Scientist: The target is shikimate kinase from Planctomycetota: MNIVLIGFRGTGKSTVGKLLSKRLERDFIDSDQYIESITGKTIKSIFEDDGEEGFRKIEADTIAELSKVDNKVISAGGGVVLKEENVRNLKEKGFLVLLEATPEIIYKRISQDEKTTQQRPSLTDKTPLDEIRHLIAIREHAYSNAADYTINTSYVSCEDIVNEIITVENKQSN

The starting minibinder is: SKEKEYKFKKAFDVYLEARDYYIENGFGYVPDSTKKKLKEVFKEYMDGDEELLNEFVKFLNLYEYYLYELESN

Co-folded model of the target and the binder:
């Protein structure tokens, strides 16, 4: 069985996923990094050339491929749950864990991330926090429907999150 | 320029209205088929300037990437 981490950026998917990988001795796969590896392009370049629908098609093909693996820890990109086919494919061999956090905590974590170099487009009126609130609201149903288990990461250590996931997954393996 | 910014703002408002529609109806993004139709509207705002239209389309793709980056790793 795979453990598949879903959720918004800044909820700890990468950090929790890497710790799970070490604790369970399972390989860690980041779907967005995998997309860049197999296409030879950055995700930014894919968006620039093909827009969002172009990226989502590549993403779906990647998820269909990754869903065939077993005994891995997979960090899925935030928008993977938008397509029911992706969720269905991942659930065939995977246990989907939603990592949640408040919009304010997500914004704080994103702002502290050294990879955060993205400039807000000049014509947008919304602050990054307002965009995060909006995106969380429009994704809430998709995340809720996809999740087999949900953990709020706002006020809990990564170590406690990892321990909880291991406990819950052990119960599923029976 | 001020005139370019005004044209882009008008076209962008049309795009945002379409995006709100598709999000509210469960699609999550604006389909390419809709973007093709909208390009004719955008071209009108650009007074038929194909270079300016292409620049605006690149801006839209970067805006969509910006939203992706807020959500993803």
């Amino acid at each position: 069985m795979n453990i598949v981490l879903i959720g918004f950026r800044g909820t700890g998917k990468s950090t929790v996923g890497k710790l799970l990988s070490k604790r369970l001795e399972r390989d860690f796969i980041d779907s967005d990094q995998y997309i860049e590896s197999i296409t030879g392009k950055t995700i930014k370049s894919i968006f620039e050339d093909d827009g969002e629908e172009g990226f989502r098609k590549i993403e779906a093909d990647t998820i269909a491929e990754l869903s065939k693996v077993d005994n891995k820890v997979i960090s899925a990109g935030g928008g993977v749950v938008l397509k029911e086919e992706n969720v269905r494919n991942l659930k065939e061999k995977g246990f989907l864990v939603l990592l949640e956090a408040t919009p304010e905590i997500i914004y704080k974590r994103i702002s502290q991330d050294e990879k955060t170099t993205q400039q807000r487009p000049s014509l947008t009126d919304k602050t990054p926090l307002d965009e995060i609130r909006h995106l969380i609201a429009i994704r809430e149903h998709a995340y809720s429907n996809a999740a087999d288990y949900t953990i709020n990461t706002s006020y809990v250590s990564c170590e406690d999150i990892v321990n909880e996931i291991i406990t819950v997954e052990n119960k599923q393996s029976n | 320029s001020k005139e370019k910014e005004y044209k882009f703002k008008k076209a962008f408002d049309v795009y945002l209205e379409a995006r709100d529609y598709y999000i509210e109806n469960g699609f999550g993004y604006v389909p390419d088929s809709t973007k093709k139709k909208l390009k004719e509207v955008f071209k009108e705002y650009m007074d038929g300037d194909e270079e300016l239209l292409n620049e605006f389309v690149k801006f839209l793709n970067l805006y969509e990437y910006y939203l992706y980056e807020l959500e993803s790793n």

Colleague: All the structures here are computed, and every gain or loss in binding is a prediction, not a measurement.

Scientist: What happens with leucine in place of Phe8 and glutamate in place of Asp20, both in the binder's first helix?

Colleague: That candidate ranks better and becomes the template for further substitutions. Phe8 packs against the target's Leu123, which leucine only grazes. Asp20 has no steady partner, while the longer glutamate reaches the target's His134 and forms a hydrogen bond. That bond may explain the gain, though the two substitutions aren't tested separately.

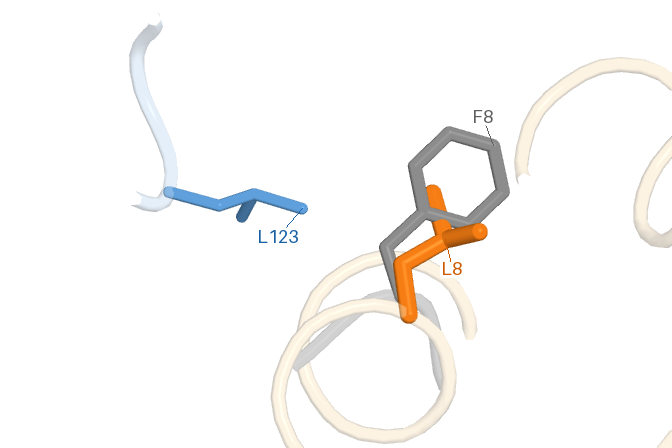
Leucine in place of Phe8 beside the target's Leu123, with the old side chain gray, the new one orange and target residues blue. Each close-up shows one of several predicted models, with close polar atoms joined by dashes; a bond that most other predictions lack is treated as absent in the text.

Scientist: And leucine in place of Tyr65, in the third helix?

Colleague: It ranks worse, so tyrosine stays. The ring lies against the target's Ile43, Lys44 and Phe47, and leucine keeps the last two but loses Ile43. This largely nonpolar patch seems to need a broad side chain to cover it.

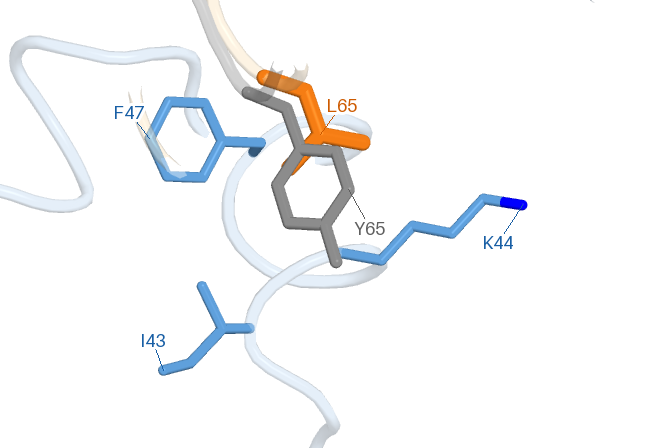
Leucine in place of Tyr65, with the target's Ile43, Lys44 and Phe47.

Scientist: In the same helix, what about aspartate in place of Tyr66 and arginine in place of Tyr68?

Colleague: The pair ranks far worse and is dropped. In the template, Tyr66 rests on the target's loop from Gln119 to Pro121. Tyr68 packs against the target's Ile43, Phe47 and Phe55 and hydrogen-bonds to its Asp32. The candidate can't be placed reliably on the target, so its contacts are unknown. Trading two rings for charged groups probably removes much of the packing.

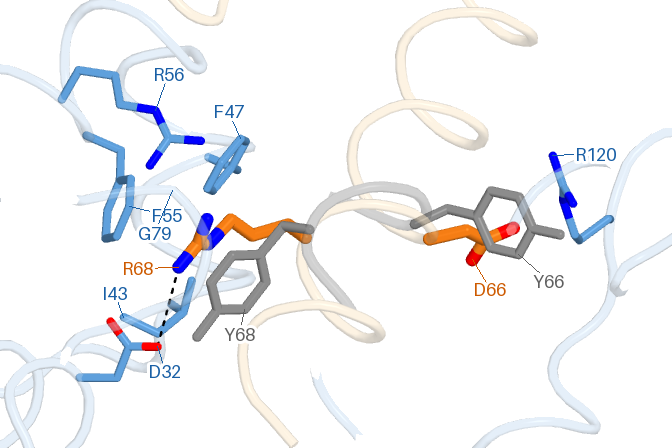
Arginine in place of Tyr68 and aspartate in place of Tyr66, with target residues including Asp32, Phe47, Phe55 and Arg120.

Scientist: In the binder's second helix, how do asparagine in place of Asp32 and glutamate in place of Lys36 fare?

Colleague: They rank better, and both enter the template. The binder's Asp32 sits near the target's Glu53, negative beside negative. Neutral asparagine removes that pairing, keeps the backbone hydrogen bond to Glu53 and adds a bond to the backbone of the target's Asp50. Position 36 has no steady contact either way, so asparagine is the likelier cause, though it isn't isolated.

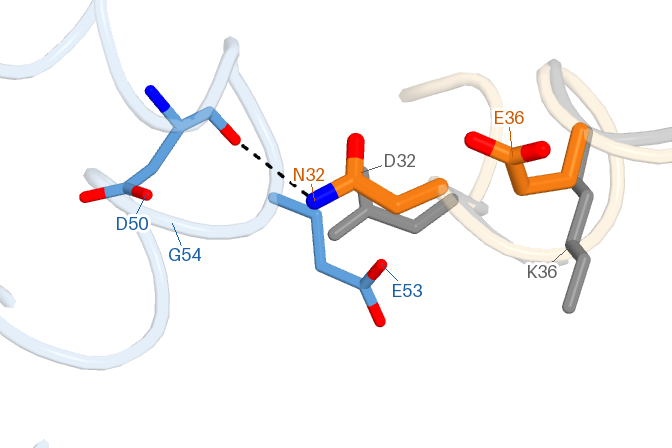
Asparagine in place of Asp32 and glutamate in place of Lys36, with the target's Asp50, Glu53 and Gly54.

Scientist: Threonine in place of Ile23, in the first helix?

Colleague: The ranking is about the same, and the template keeps isoleucine. Both residues pack against the target's Ile138. Threonine is smaller and more polar, but its branched shape apparently serves as well.

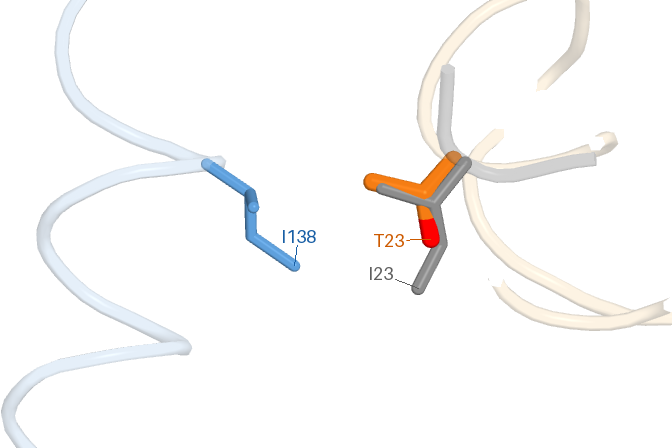
Threonine in place of Ile23, beside the target's Ile138.

Scientist: What about tyrosine in place of Phe27, in a loop, with lysine in place of Glu69, in the third helix?

Colleague: That comes out roughly level, so neither is kept. Neither ring at 27 contacts the target steadily. Position 69 hydrogen-bonds to the target's Arg9 through its own backbone, and that bond survives the charge reversal. Lysine adds packing on the target's Thr116 but brings a positive charge near Arg9, and these effects may cancel.

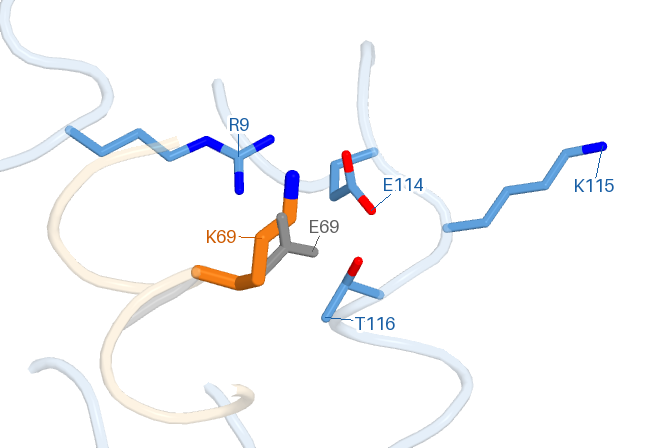
Lysine in place of Glu69, with the target's Arg9, Glu114, Lys115 and Thr116.

Scientist: Suppose we take glutamate in place of Tyr29, in that same loop, and phenylalanine in place of Tyr68?

Colleague: The candidate ranks worse, and both tyrosines stay. Tyr29 lies against the target's Glu52, Glu53 and Arg56, whereas glutamate leaves that partly acidic patch and touches the target's Ile138. Phenylalanine preserves the packing at 68 but lacks the hydroxyl that bonds to the target's Asp32. Either loss could matter, and the binder's Arg19 also switches its salt bridge from the target's Glu52 to Glu131.

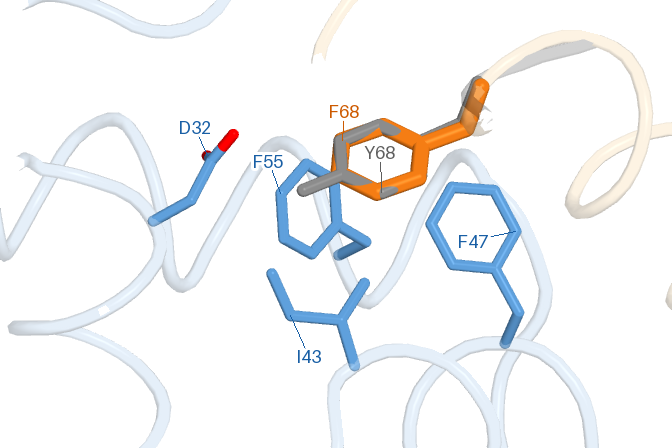
Phenylalanine in place of Tyr68, with the target's Asp32, Ile43, Phe47 and Phe55.

Scientist: And valine in place of Leu60, in the third helix?

Colleague: This one ranks better and is carried forward. Neither residue has a steady target contact. Elsewhere, the binder's Tyr63 gains packing on the target's Glu131, while the binder's Leu70 loses the target's Leu135. A small shift in the helix is possible, but the contacts don't really explain the gain.

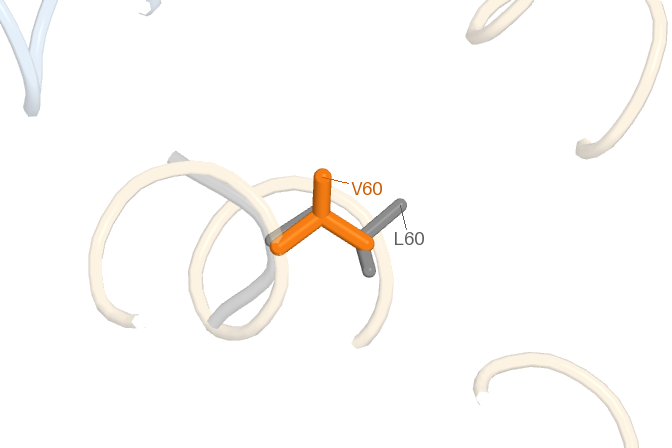
Valine in place of Leu60, with no target residue close enough to be drawn.

Scientist: Further along that helix, what about asparagine in place of Glu64 and valine in place of Tyr68?

Colleague: Together they rank far worse, leaving the template as it is. Glu64 packs on the target's Phe47 and Glu52 and bonds to the Glu52 backbone, despite their matching charges. Asparagine retains only Phe47. So does valine, which gives up Tyr68's contacts with the target's Asp32, Ile43 and Phe55. Valine is probably too short to fill that site, though both substitutions may contribute.

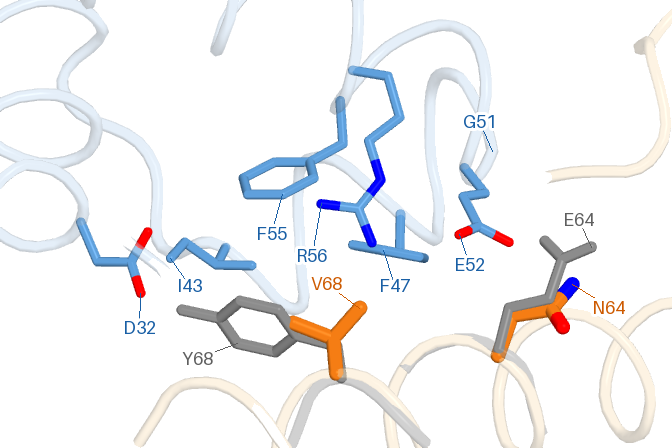
Valine in place of Tyr68 and asparagine in place of Glu64, with target residues including Asp32, Ile43, Phe47, Glu52 and Phe55.

Scientist: Alanine in place of Tyr66, with aspartate in place of Glu71, near the end of the helix?

Colleague: That ranks far worse and is set aside. Tyr66 spans the target's loop from Gln118 to Pro121, but alanine only brushes Arg120 and Pro121. Aspartate keeps Glu71's salt bridges to the target's Arg56 and Arg139, along with the backbone bond to its Arg9. The missing ring is therefore the stronger suspect, although a cost from the shorter acid can't be excluded.

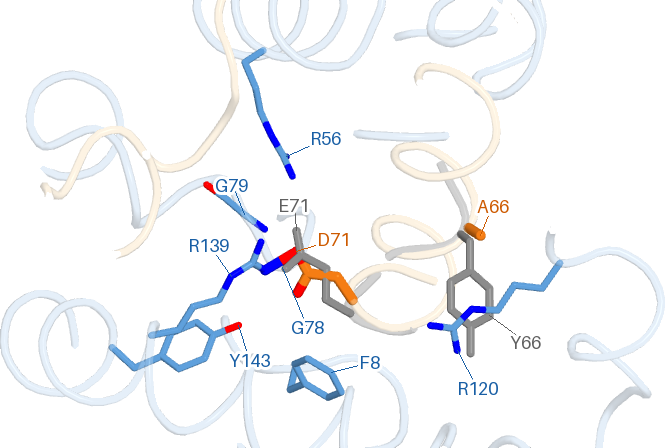
Aspartate in place of Glu71 and alanine in place of Tyr66, with target residues including Arg56, Arg120 and Arg139.

Scientist: How about valine in place of Tyr63, also in the third helix, and asparagine in place of Glu69?

Colleague: They rank worse, and neither is adopted. Tyr63 packs on the target's Thr124 and Glu131 and hydrogen-bonds to the latter. Valine has no hydroxyl and touches only the target's Pro121. Asparagine holds the backbone bond to the target's Arg9 but loses Glu69's packing on its Gln118. Lost reach at either position may be responsible.

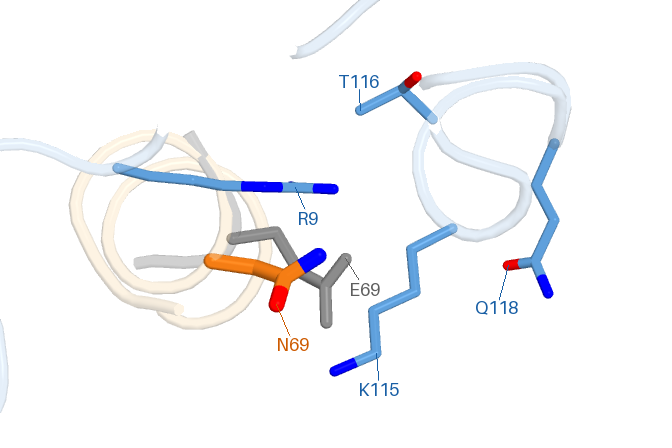
Asparagine in place of Glu69, with the target's Arg9, Lys115, Thr116 and Gln118.

Scientist: Back in the first helix, what about valine in place of Leu8 and isoleucine in place of Phe12?

Colleague: The result ranks worse, so the template stands. Valine, like leucine, hardly reaches the target's Leu123. Phe12 covers both Leu123 and the neighboring Thr124, but isoleucine covers only Leu123. The binder's Lys9 also loses its salt bridge to the target's Asp125, and the binder's Glu20 its bond to His134. Smaller side chains may seat this helix less well.

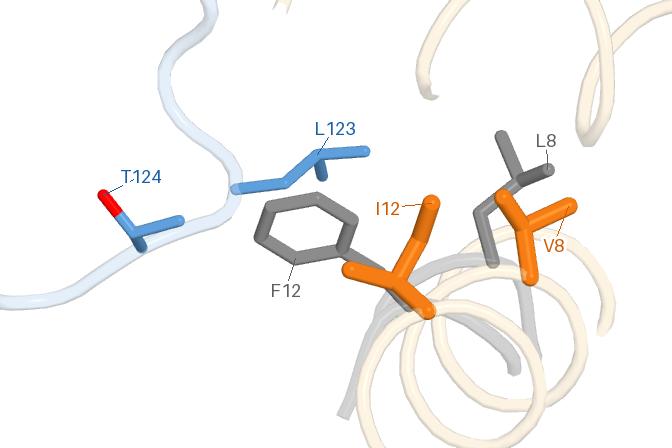
Isoleucine in place of Phe12 and valine in place of Leu8, with the target's Leu123 and Thr124.

Scientist: And histidine in place of the binder's Asn32, with aspartate in place of Glu69?

Colleague: This pairing ranks far worse and isn't kept. Histidine retains the backbone bond to the target's Glu53 but loses asparagine's bond to the target's Asp50 backbone. Aspartate gains a salt bridge with the target's Arg9 while giving up packing on its Gln118. The new bridge evidently isn't enough, though these contacts don't fully account for so large a drop.

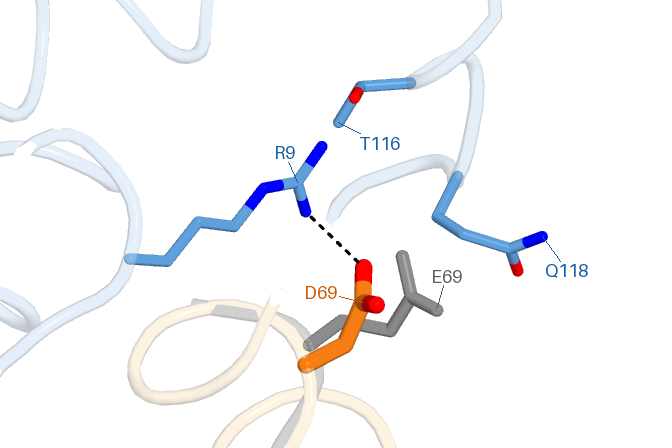
Aspartate in place of Glu69, with the target's Arg9, Thr116 and Gln118.

Scientist: In the third helix, what do leucine in place of Phe59 and isoleucine in place of Leu67 do?

Colleague: They leave the ranking essentially unchanged, and the template keeps its residues. Phe59 touches the target's Pro121 and Leu123, and leucine retains only Leu123. Isoleucine matches Leu67's packing on the target's Glu131 and Leu135. Both positions appear to tolerate these nonpolar alternatives, at least together.

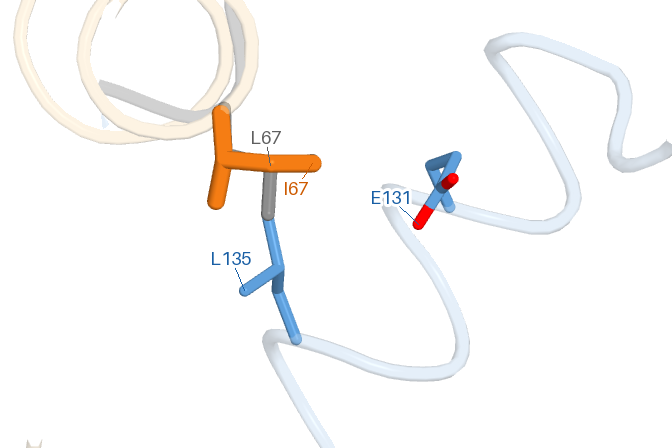
Isoleucine in place of Leu67, with the target's Glu131 and Leu135.

Scientist: What about leucine in place of Phe12, on its own?

Colleague: It ranks worse, so phenylalanine remains. Like isoleucine, leucine keeps the target's Leu123 but loses Thr124, and some third-helix packing disappears too. With no other substitution present, the cost belongs to position 12, where the ring seems needed to span both target residues.

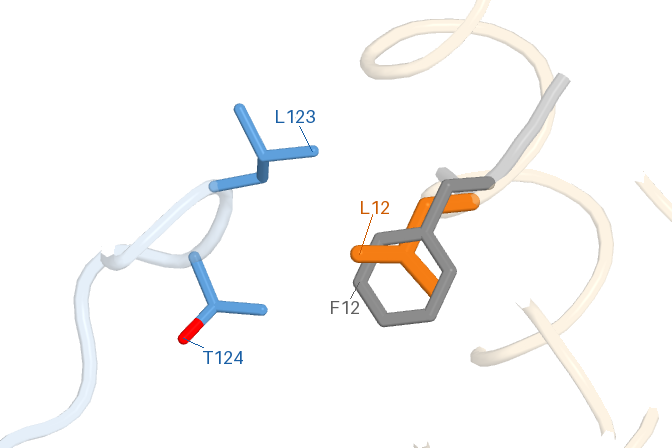
Leucine in place of Phe12, with the target's Leu123 and Thr124.

Scientist: And tyrosine in place of Glu64, with serine in place of Tyr65?

Colleague: That candidate ranks far worse and is discarded. Tyrosine at 64 touches the target's Phe47 but loses the packing and hydrogen bond with its Glu52. Serine forms hydrogen bonds to the target's Gln118, yet loses its Ile43, as leucine does. The new bonds apparently can't make up for what the two positions surrender.

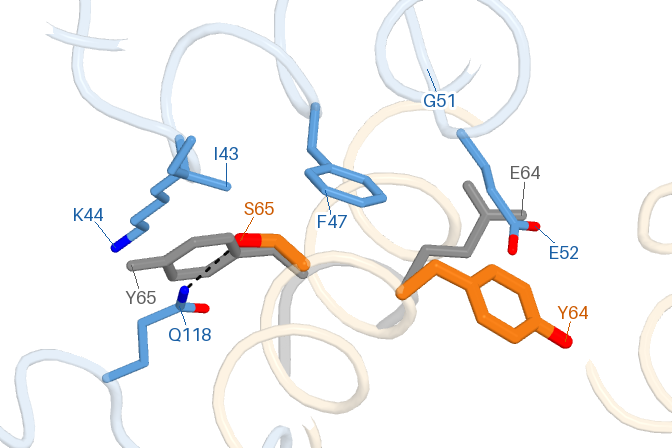
Serine in place of Tyr65 and tyrosine in place of Glu64, with target residues including Ile43, Phe47, Glu52 and Gln118.

Scientist: Which design comes out best overall?

Colleague: The template carrying Leu8, Glu20, Asn32, Glu36 and Val60. It ranks far better than the start, and its interface is predicted with confidence. Its sequence is: SKEKEYKLKKAFDVYLEAREYYIENGFGYVPNSTKEKLKEVFKEYMDGDEELLNEFVKFVNLYEYYLYELESN

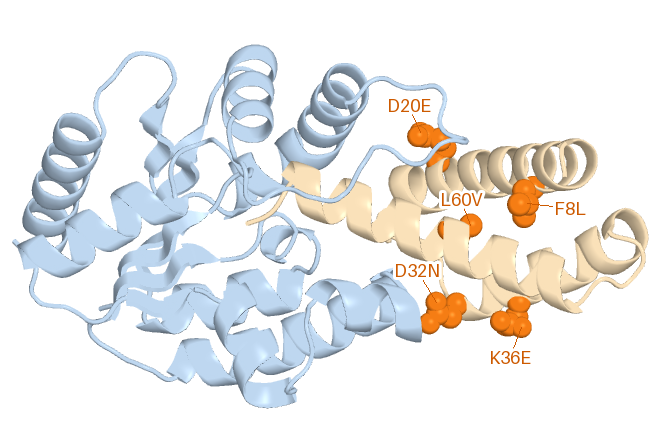
The final complex, with the target pale blue, the binder pale orange and the side chains that differ from the start as orange spheres.

Scientist: So what does this target want from a binder?

Colleague: The predictions favor a third helix rich in tyrosines. Tyr65 and Tyr68 cover the target's patch around Ile43 and Phe47, with Tyr68 also bonding to the target's Asp32. Tyr66 rests on the target's loop from Gln118 to Pro121, and Tyr63 bonds to its Glu131. In the first helix, Phe12 spans the target's Leu123 and Thr124. The evidence is cleanest for Tyr65 and Phe12, since the other rings change only in paired substitutions.

Around these, the favored design has Glu20 reaching the target's His134, neutral Asn32 beside its Asp50 and Glu53, Glu64 bonding to its Glu52 backbone, and an acid at 71 meeting its Arg56 and Arg139. Val60 helps for unclear reasons, and binder positions 23, 59 and 67 tolerate modest changes. The predictions argue against shrinking the key rings, replacing them with charges, or counting on a new hydrogen bond or salt bridge to repay lost packing.